Shaping an antibody against a Pacificimonas signalling protein

Our target was a sensor histidine kinase/response regulator from Pacificimonas, possibly just one domain of it. The site was a largely helical surface, with adjoining strand and loop segments, where acidic side chains lay among hydrophobic ones.

The target sequence: MRVLFIEDDDLNRRIVEDMLRVGGADMVGASDAGEGLRIFGEDRFDVVLVDLRMPAVDGFETMKRIRQWDDERRNVPLIVVTADTGERIDDECRAAGADAILLKPVAMRELFEVIADLVVSNPRPPAPPAA

The starting antibody Fv: VH: EVQLVESGGGLVQPGGSLRLSCAASGFTFSDYNMHWVRQAPGKGLEWVAYIYANGGNIYYADSVKGRFTISADTSKNTAYLQMNSLRAEDTAVYYCARGPAGPTPHGNEFRYWGQGTLVTVSS VL: DIQMTQSPSSLSASVGDRVTITCRASQSIVIWLAWYQQKPGKAPKLLIYSANRLRSGVPSRFSGSRSGTDFTLTISSLQPEDFATYYCQQNKNFPLTFGQGTKVEIK

Predicted structure:
């Protein structure tokens, strides 16, 4: 299992990488949206984790660009990881294409349960490219 | 503002047909998972059908498979439920509801609902 | 198909009471559970999604929790506007399914 985590905080990337490694998943980290989208375009991932609050390009725009990819990668499971509990989360994450929202600090059990559900048990059905 | 308006309910005899409409405004209908949910008088909620128009994804409850057809007209921002071979147990208020954006089997909670349209199937 | 068993089917309570309503899923639904409130003649309103996340604009006296396949809606101090019927709904898999409802009535 290969995971891309787009998160600007180096400590948070390491914590989540360690959790994923314990569960046998392989993580690639990106420190901002530009790096994340470049890596996403160069490789294949089973799931993408996105932090909402990042400098320059926020997580909502990052997810929208992933959902507009020109091949089947636009259908990758997207999990938002955020400390934010405001009204923006209720509607905008789903509108941007998120499949799940996890609150920081992320519990290892919850992370793996949600990943397994989205990737293995009940994966996202394919969607055509946006018009 | 997001609005959903159902129409097309009425009285029909068993074996008859009706077509329900769900007119959406305040959002692009085809970007969202759209659902029909029904409630028989004095009873609980029952999910009926789902469409994600952009992906052509459709699913039905077993109780209506083969009799009901969900469809969309994206130019009118409207979903339809064609109900054929109607039975007395189909008598209910039919609600249109909006789920999340994009094609997903997870997290289809209904943040927006119409006011419902009554379908009565009686001889 | 995933069955949701909701209990109790009805309860009587006074303003100020702590009220709990439970739903049990017939198999694991992880976090994919929502709670709705419905008043007579009205469409349901979403209260809680993803088991424990409160929808914006819903009063903080409402909360949700999960223990395995058991889910609980709690109203910490019942208010006059809370007398309604409450439904849980699993949204892990199609077909989507609801509990049979819990009517909360004034004592």
């Amino acid at each position: 299992m290969r995971v891309l985590f787009i998160e600007d905080d180096d400590l948070n990337r390491r914590i989540v990488e360690d959790m994923l490694r314990v569960g046998g998943a392989d993580m690639v980290g990106a420190s901002d949206a530009g790096e994340g989208l470049r890596i996403f375009g160069e490789d294949r991932f089973d799931v993408v984790l996105v932090d909402l609050r990042m400098p320059a390009v926020d997580g909502f725009e990052t997810m929208k660009r992933i959902r507009q990819w020109d091949d089947e990668r636009r259908n990758v499971p997207l999990i938002v990881v955020t400390a934010d509990t405001g009204e923006r989360i209720d509607d905008e994450c789903r509108a941007a294409g998120a499949d799940a929202i996890l609150l920081k600090p992320v519990a290892m059990r919850e992370l793996f349960e949600v990943i397994a559900d989205l990737v293995v048990s009940n994966p996202r059905p394919p969607a055509p490219p946006a018009a | 503002e997001v609005q959903l308006v159902e129409s097309g309910g009425g009285l029909v005899q068993p074996g008859g047909s009706l077509r329900l409409s769900c007119a959406a405004s305040g959002f692009t209908f085809s970007d969202y998972n759209m659902h029909w949910v029904r409630q028989a008088p004095g009873k609980g909620l029952e999910w009926v059908a789902y469409i994600y128009a952009n992906g052509g994804n459709i699913y039905y409850a077993d109780s209506v498979k083969g009799r009901f057809t969900i469809s969309a007209d994206t130019s009118k921002n409207t979903a339809y439920l064609q109900m054929n071979s109607l039975r007395a147990e189909d008598t209910a208020v039919y609600y249109c509801a909006r789920g999340p954006a994009g094609p997903t089997p997870h997290g289809n909670e209904f943040r927006y609902w119409g006011q419902g349209t009554l379908v009565t199937v009686s001889s | 198909d995933i069955q949701m068993t909701q209990s109790p089917s009805s309860l009587s309570a006074s303003v100020g009471d702590r009220v709990t309503i439970t739903c049990r899923a017939s198999q694991s639904i992880v976090i994919w559970l929502a709670w709705y409130q419905q008043k007579p003649g009205k469409a349901p309103k979403l209260l809680i999604y993803s088991a424990n996340r409160l929808r914006s604009g819903v009063p903080s006296r409402f909360s949700g929790s999960r223990s395995g396949t058991d889910f609980t809606l709690t109203i910490s101090s019942l208010q006059p506007e809370d007398f309604a019927t409450y439904y849980c709904q699993q949204n892990k898999n199609f077909p989507l399914t609801f509990g049979q409802g819990t009517k909360v009535e004034i004592k």

Nothing here was measured: the structures were predicted, and every effect on binding was a computed judgement of the modelled interface. Residues were numbered sequentially along each chain, not by an antibody scheme. Each step mutated the best design so far, which I'll call the parent sequence.

Step 1. We began in CDR-H3 with heavy-chain Gly102 to Asp. The glycine had only grazed target Arg124. Carrying this mutation, the binder was predicted to be greatly impaired relative to the parent sequence. It could not be placed confidently on the target, so contacts offered no explanation; perhaps the loop needed glycine's flexibility. Glycine stayed.

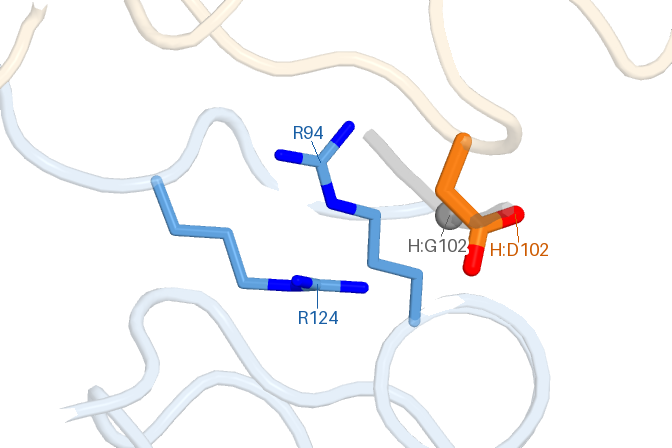
Heavy-chain Gly102 to Asp, with the old side chain gray, the new one orange, and target Arg94 and Arg124 blue. Dashes in these pictures mark polar contacts in a single prediction; a bond that most other predictions lack is treated as absent in the text.

Step 2. Next came light-chain Arg53 to Ser, in CDR-L2, where the arginine had rested against target Ile101 and Leu103. This binder was modelled to bind about as strongly as the parent sequence. Serine found no lasting partner, suggesting that the arginine's packing had contributed little. The mutation was not kept.

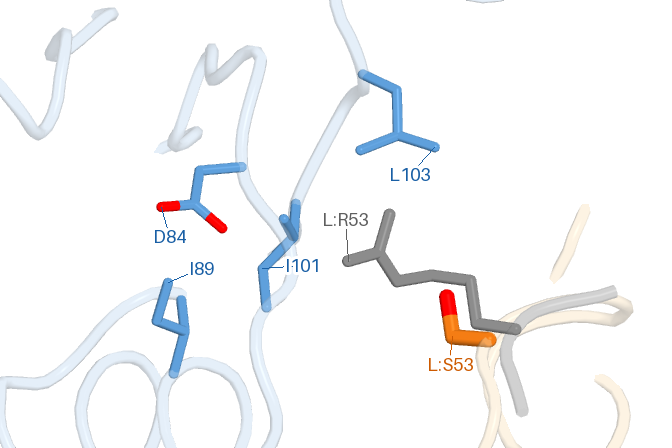
Light-chain Arg53 to Ser, near target Ile101 and Leu103.

Step 3. This step paired heavy-chain Asn57 to Phe with heavy-chain Arg111 to Ser. The asparagine, in CDR-H2, had brushed target Pro125; the arginine, in CDR-H3, had salt-bridged target Asp91 and hydrogen-bonded to the Asp90 backbone. Expected binding was weaker than the parent sequence's. Phenylalanine settled against Pro125, but serine hardly reached Asp91. Losing a positive charge beside two acids was the likelier cause, and both mutations were dropped.

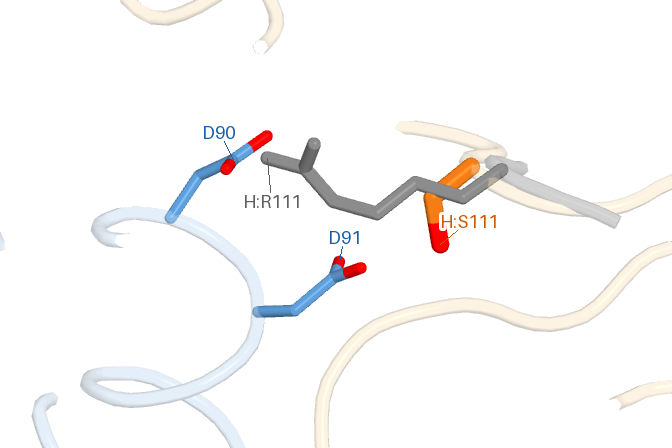
Heavy-chain Arg111 to Ser, beside target Asp90 and Asp91.

Step 4. Three mutations came together: heavy-chain Pro100 to Gly, heavy-chain Arg111 to Thr and light-chain Ser56 to Tyr. On the target, the proline had touched Arg94, the arginine Asp90 and Asp91, and the serine Glu87 and Asp90. Against the parent sequence, the prediction came back worse. Glycine and threonine held no stable contacts, while tyrosine lay against target Gly86 and Glu87 without serine's hydrogen bonds to Asp90. Any of these losses could have mattered, and none of the mutations was kept.

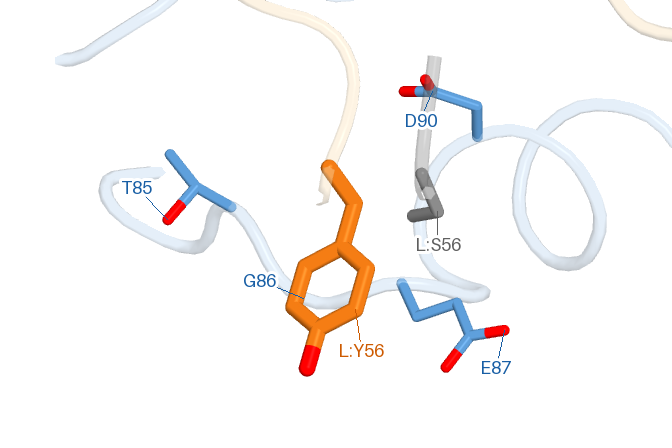
Light-chain Ser56 to Tyr, with target Gly86, Glu87 and Asp90.

Step 5. In CDR-H1 came heavy-chain Tyr32 to Asn. The tyrosine had skimmed target Ala95. With asparagine, the binder was improved in predicted binding and became the parent sequence. The new residue made no steady contact itself, but heavy-chain Thr104 gained hydrogen bonds to target Asp99 and Arg124. The benefit may therefore have been indirect, through the way CDR-H3 settled.

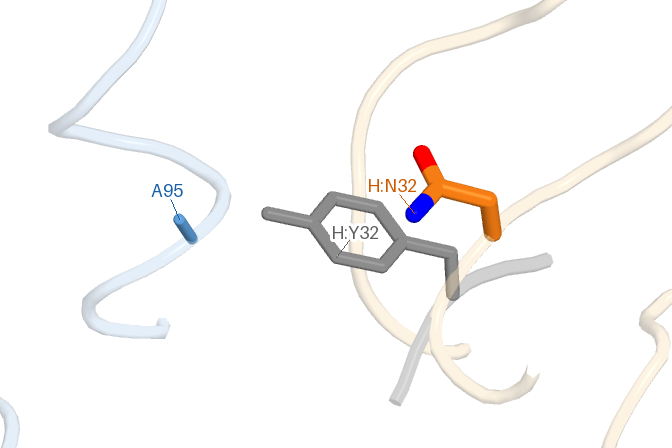
Heavy-chain Tyr32 to Asn, near target Ala95.

Step 6. We then evaluated heavy-chain Gly107 to Ala, in CDR-H3. The glycine's backbone had hydrogen-bonded to target Arg94. This binder was computed to bind far more weakly than the parent sequence. That bond disappeared, the pose shifted, and heavy-chain Thr104 let go of target Asp99. The loop probably could not accommodate even an added methyl group, so glycine remained.

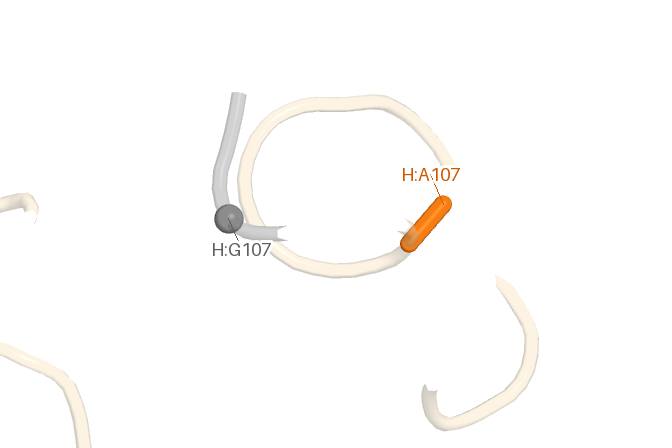
Heavy-chain Gly107 to Ala, with the old binder laid onto the new pose.

Step 7. Heavy-chain Asn32 to Phe came with light-chain Ile31 to Arg. The asparagine had no regular partner, while the isoleucine, in CDR-L1, had leaned on target Glu110 and Val114. For this variant, expected binding was much weaker than the parent sequence's. Phenylalanine stayed off the target. Arginine bonded to Glu110 and the target's Ile101 backbone but left Val114, and heavy-chain Thr104 lost its hydrogen bonds. The new polar contacts apparently did not repay those losses, and the pair was discarded.

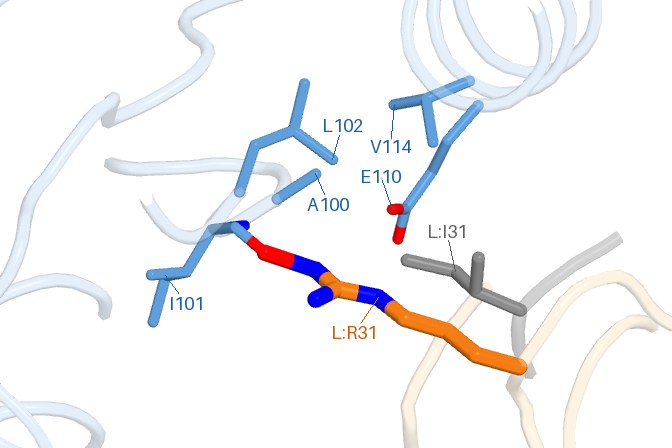
Light-chain Ile31 to Arg, among target Ile101, Glu110 and Val114.

Step 8. Both mutations here were light-chain ones, Ile31 to Phe and Arg55 to His. The isoleucine had touched target Glu110 and Val114; the arginine, in CDR-L2, had scarcely met target Asp90. Set against the parent sequence, the prediction was better, and both were carried forward. Phenylalanine kept isoleucine's contacts and added target Leu102, while histidine hydrogen-bonded to target Glu87. Fuller hydrophobic packing, the new bond, or both may have helped.

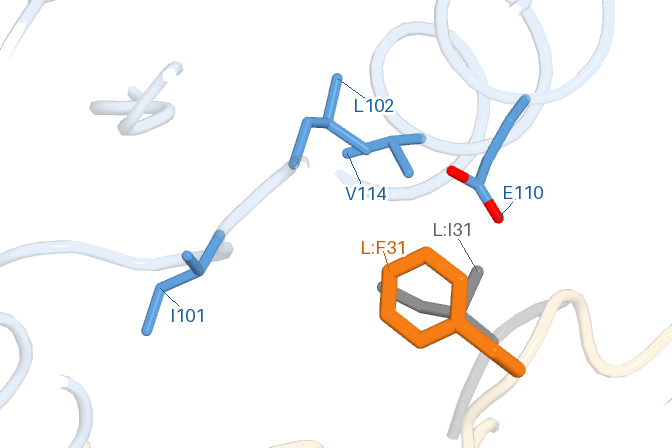
Light-chain Ile31 to Phe, among target Leu102, Glu110 and Val114.

Step 9. This step combined heavy-chain Thr104 to Ser, heavy-chain His106 to Arg and, in CDR-L3, light-chain Lys92 to Arg. The threonine had by now only grazed target Asp99, Asn122 and Arg124; the other two had each engaged target Asp117 and Asn122. Carrying all three, the binder was predicted to bind better, and it became the parent sequence. Serine hydrogen-bonded to Asp99, both arginines salt-bridged Asp117, and the heavy-chain one also lay against target Leu118 and Asn122. Arginine's broad charged tip plausibly suited that carboxylate, though no mutation was tested alone.

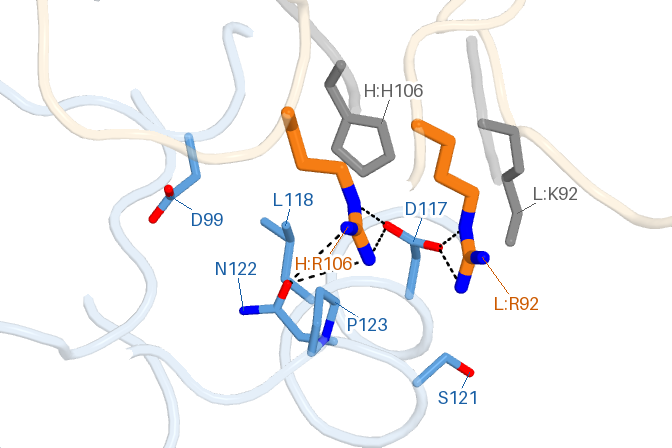
Heavy-chain His106 to Arg and light-chain Lys92 to Arg, around target Asp117, Leu118 and Asn122.

Step 10. Next were two heavy-chain mutations, Asn32 to Phe and Pro100 to Ser. The asparagine had lacked a steady partner, and the proline had rested on target Arg94. This binder was modelled to bind about as well as the parent sequence, which stayed. Phenylalanine reached target Asp91 and serine still touched Arg94, but light-chain Tyr49 lost target Asp90. Gains and losses may have cancelled.

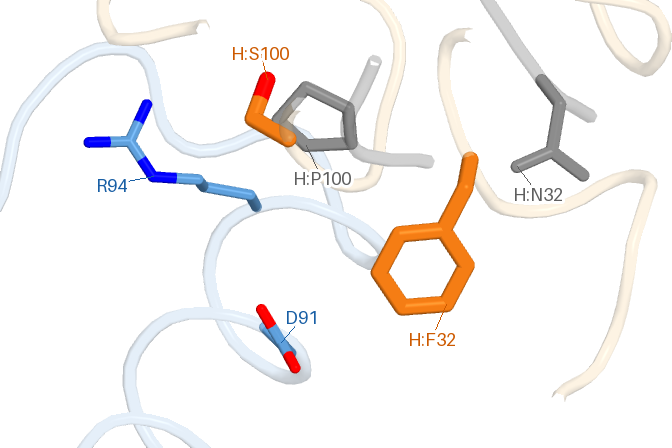
Heavy-chain Pro100 to Ser and Asn32 to Phe, beside target Asp91 and Arg94.

Step 11. Heavy-chain Gly55 to Glu, in CDR-H2, accompanied heavy-chain Arg106 to His. The glycine had no stable contact, whereas the arginine had held target Asp117, Leu118 and Asn122. Expected binding fell below the parent sequence's, and neither was kept. Glutamate found no partner, and histidine merely brushed target Arg124. The lost salt bridge was one possible cause, the replaced glycine another.

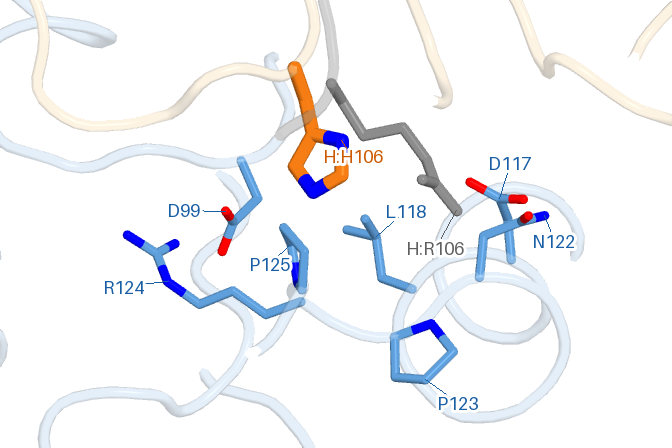
Heavy-chain Arg106 to His, with target Asp117, Leu118, Asn122 and Arg124.

Step 12. Light-chain His55 to Arg reversed an earlier mutation. The histidine had hydrogen-bonded to target Glu87. Compared with the parent sequence, the computed result was worse, even though arginine formed a salt bridge with that same glutamate. The compact ring perhaps fitted this spot better than a long, charged chain, and histidine stayed.

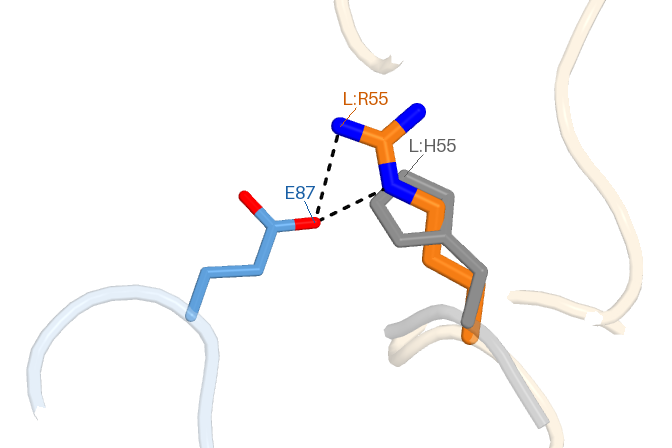
Light-chain His55 to Arg beside target Glu87, with the old binder laid onto the new pose.

Step 13. Heavy-chain Asn57 to Trp was paired with light-chain Arg92 to Tyr. The asparagine had touched target Pro126, and the arginine had salt-bridged target Asp117. With both, the binder was severely impaired in predicted binding, so the parent sequence stood. Tryptophan spread along target Pro125 to Pro128, tyrosine offered Asp117 a neutral hydrogen bond, and heavy-chain Ser104 lost target Asp99. Packing on a probably flexible tail seemed poor compensation.

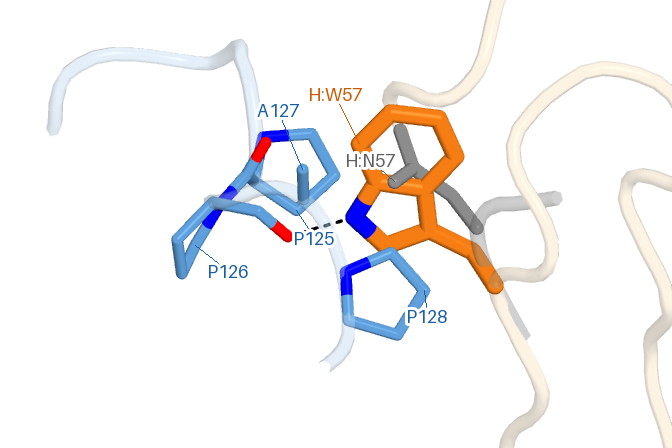
Heavy-chain Asn57 to Trp, along target Pro125, Pro126, Ala127 and Pro128.

Step 14. Heavy-chain Gly55 to Glu was evaluated alone, replacing a residue with no steady hold on the target. This binder was predicted to bind far more weakly than the parent sequence and was dropped. Glutamate again found no partner, yet CDR-H3 lost contacts with target Gly97 and Asp99. Backbone strain or repulsion from the acidic target might have been responsible. The decline in step 11 thus could not simply be blamed on histidine.

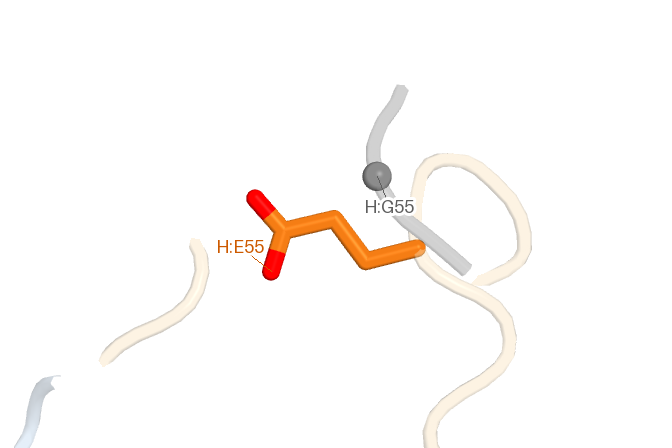
Heavy-chain Gly55 to Glu, with no target residue close enough to draw.

Step 15. Here the mutations were heavy-chain Asn57 to Arg, heavy-chain Ser104 to Met and light-chain Asn93 to Gln. The first residue had touched target Pro126, the second had hydrogen-bonded to target Asp99, and the third had no lasting partner. Expected binding was weaker than the parent sequence's. Arginine bonded to the target's Pro125 backbone, glutamine grazed target Asn122, and methionine hardly met Asp99. Losing serine's hydroxyl was a plausible cause, and all three were set aside.

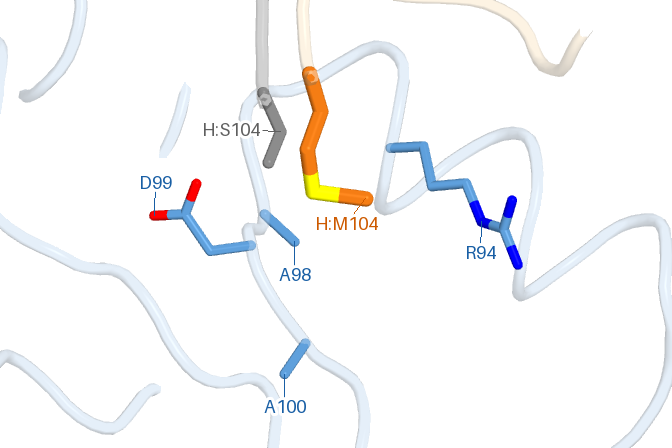
Heavy-chain Ser104 to Met, near target Arg94 and Asp99.

The best design overall was the one from step 9, predicted to bind far better than the start. Its new residues were heavy-chain Asn32, Ser104 and Arg106, and light-chain Phe31, His55 and Arg92.

Its sequence: VH: EVQLVESGGGLVQPGGSLRLSCAASGFTFSDNNMHWVRQAPGKGLEWVAYIYANGGNIYYADSVKGRFTISADTSKNTAYLQMNSLRAEDTAVYYCARGPAGPSPRGNEFRYWGQGTLVTVSS VL: DIQMTQSPSSLSASVGDRVTITCRASQSIVFWLAWYQQKPGKAPKLLIYSANRLHSGVPSRFSGSRSGTDFTLTISSLQPEDFATYYCQQNRNFPLTFGQGTKVEIK

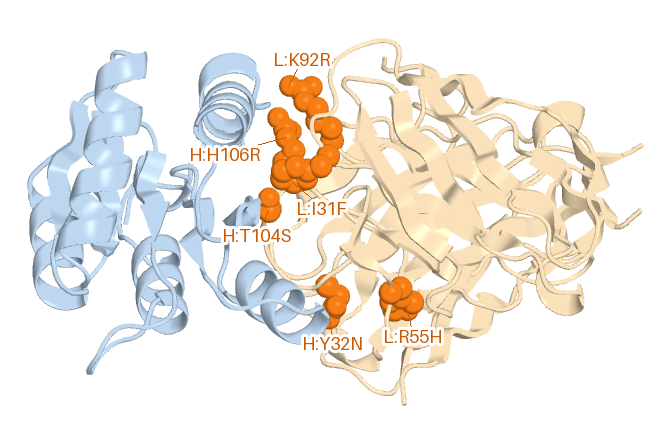
The final complex, with the target pale blue, the binder pale orange, and side chains that differ from the start as orange spheres.

So what did this target want? The predictions favored arginines facing its acids: heavy-chain Arg106 and light-chain Arg92 at target Asp117, and heavy-chain Arg111 at target Glu87 and Asp91. They favored compact hydrogen-bonding residues too, light-chain His55 at target Glu87 and heavy-chain Ser104 at target Asp99, along with hydrophobic light-chain Phe31 on target Val114. Of these, only the histidine was tested in isolation. Just off the interface, asparagine beat tyrosine at heavy-chain position 32.

The predictions argued most clearly against replacing heavy-chain Gly55, Gly102 or Gly107. They also disfavored variants that gave up bonds to the target's acids while gaining contacts on its proline-rich tail, and those with arginine at light-chain position 31 or 55, where a new salt bridge was not enough to improve modelled binding.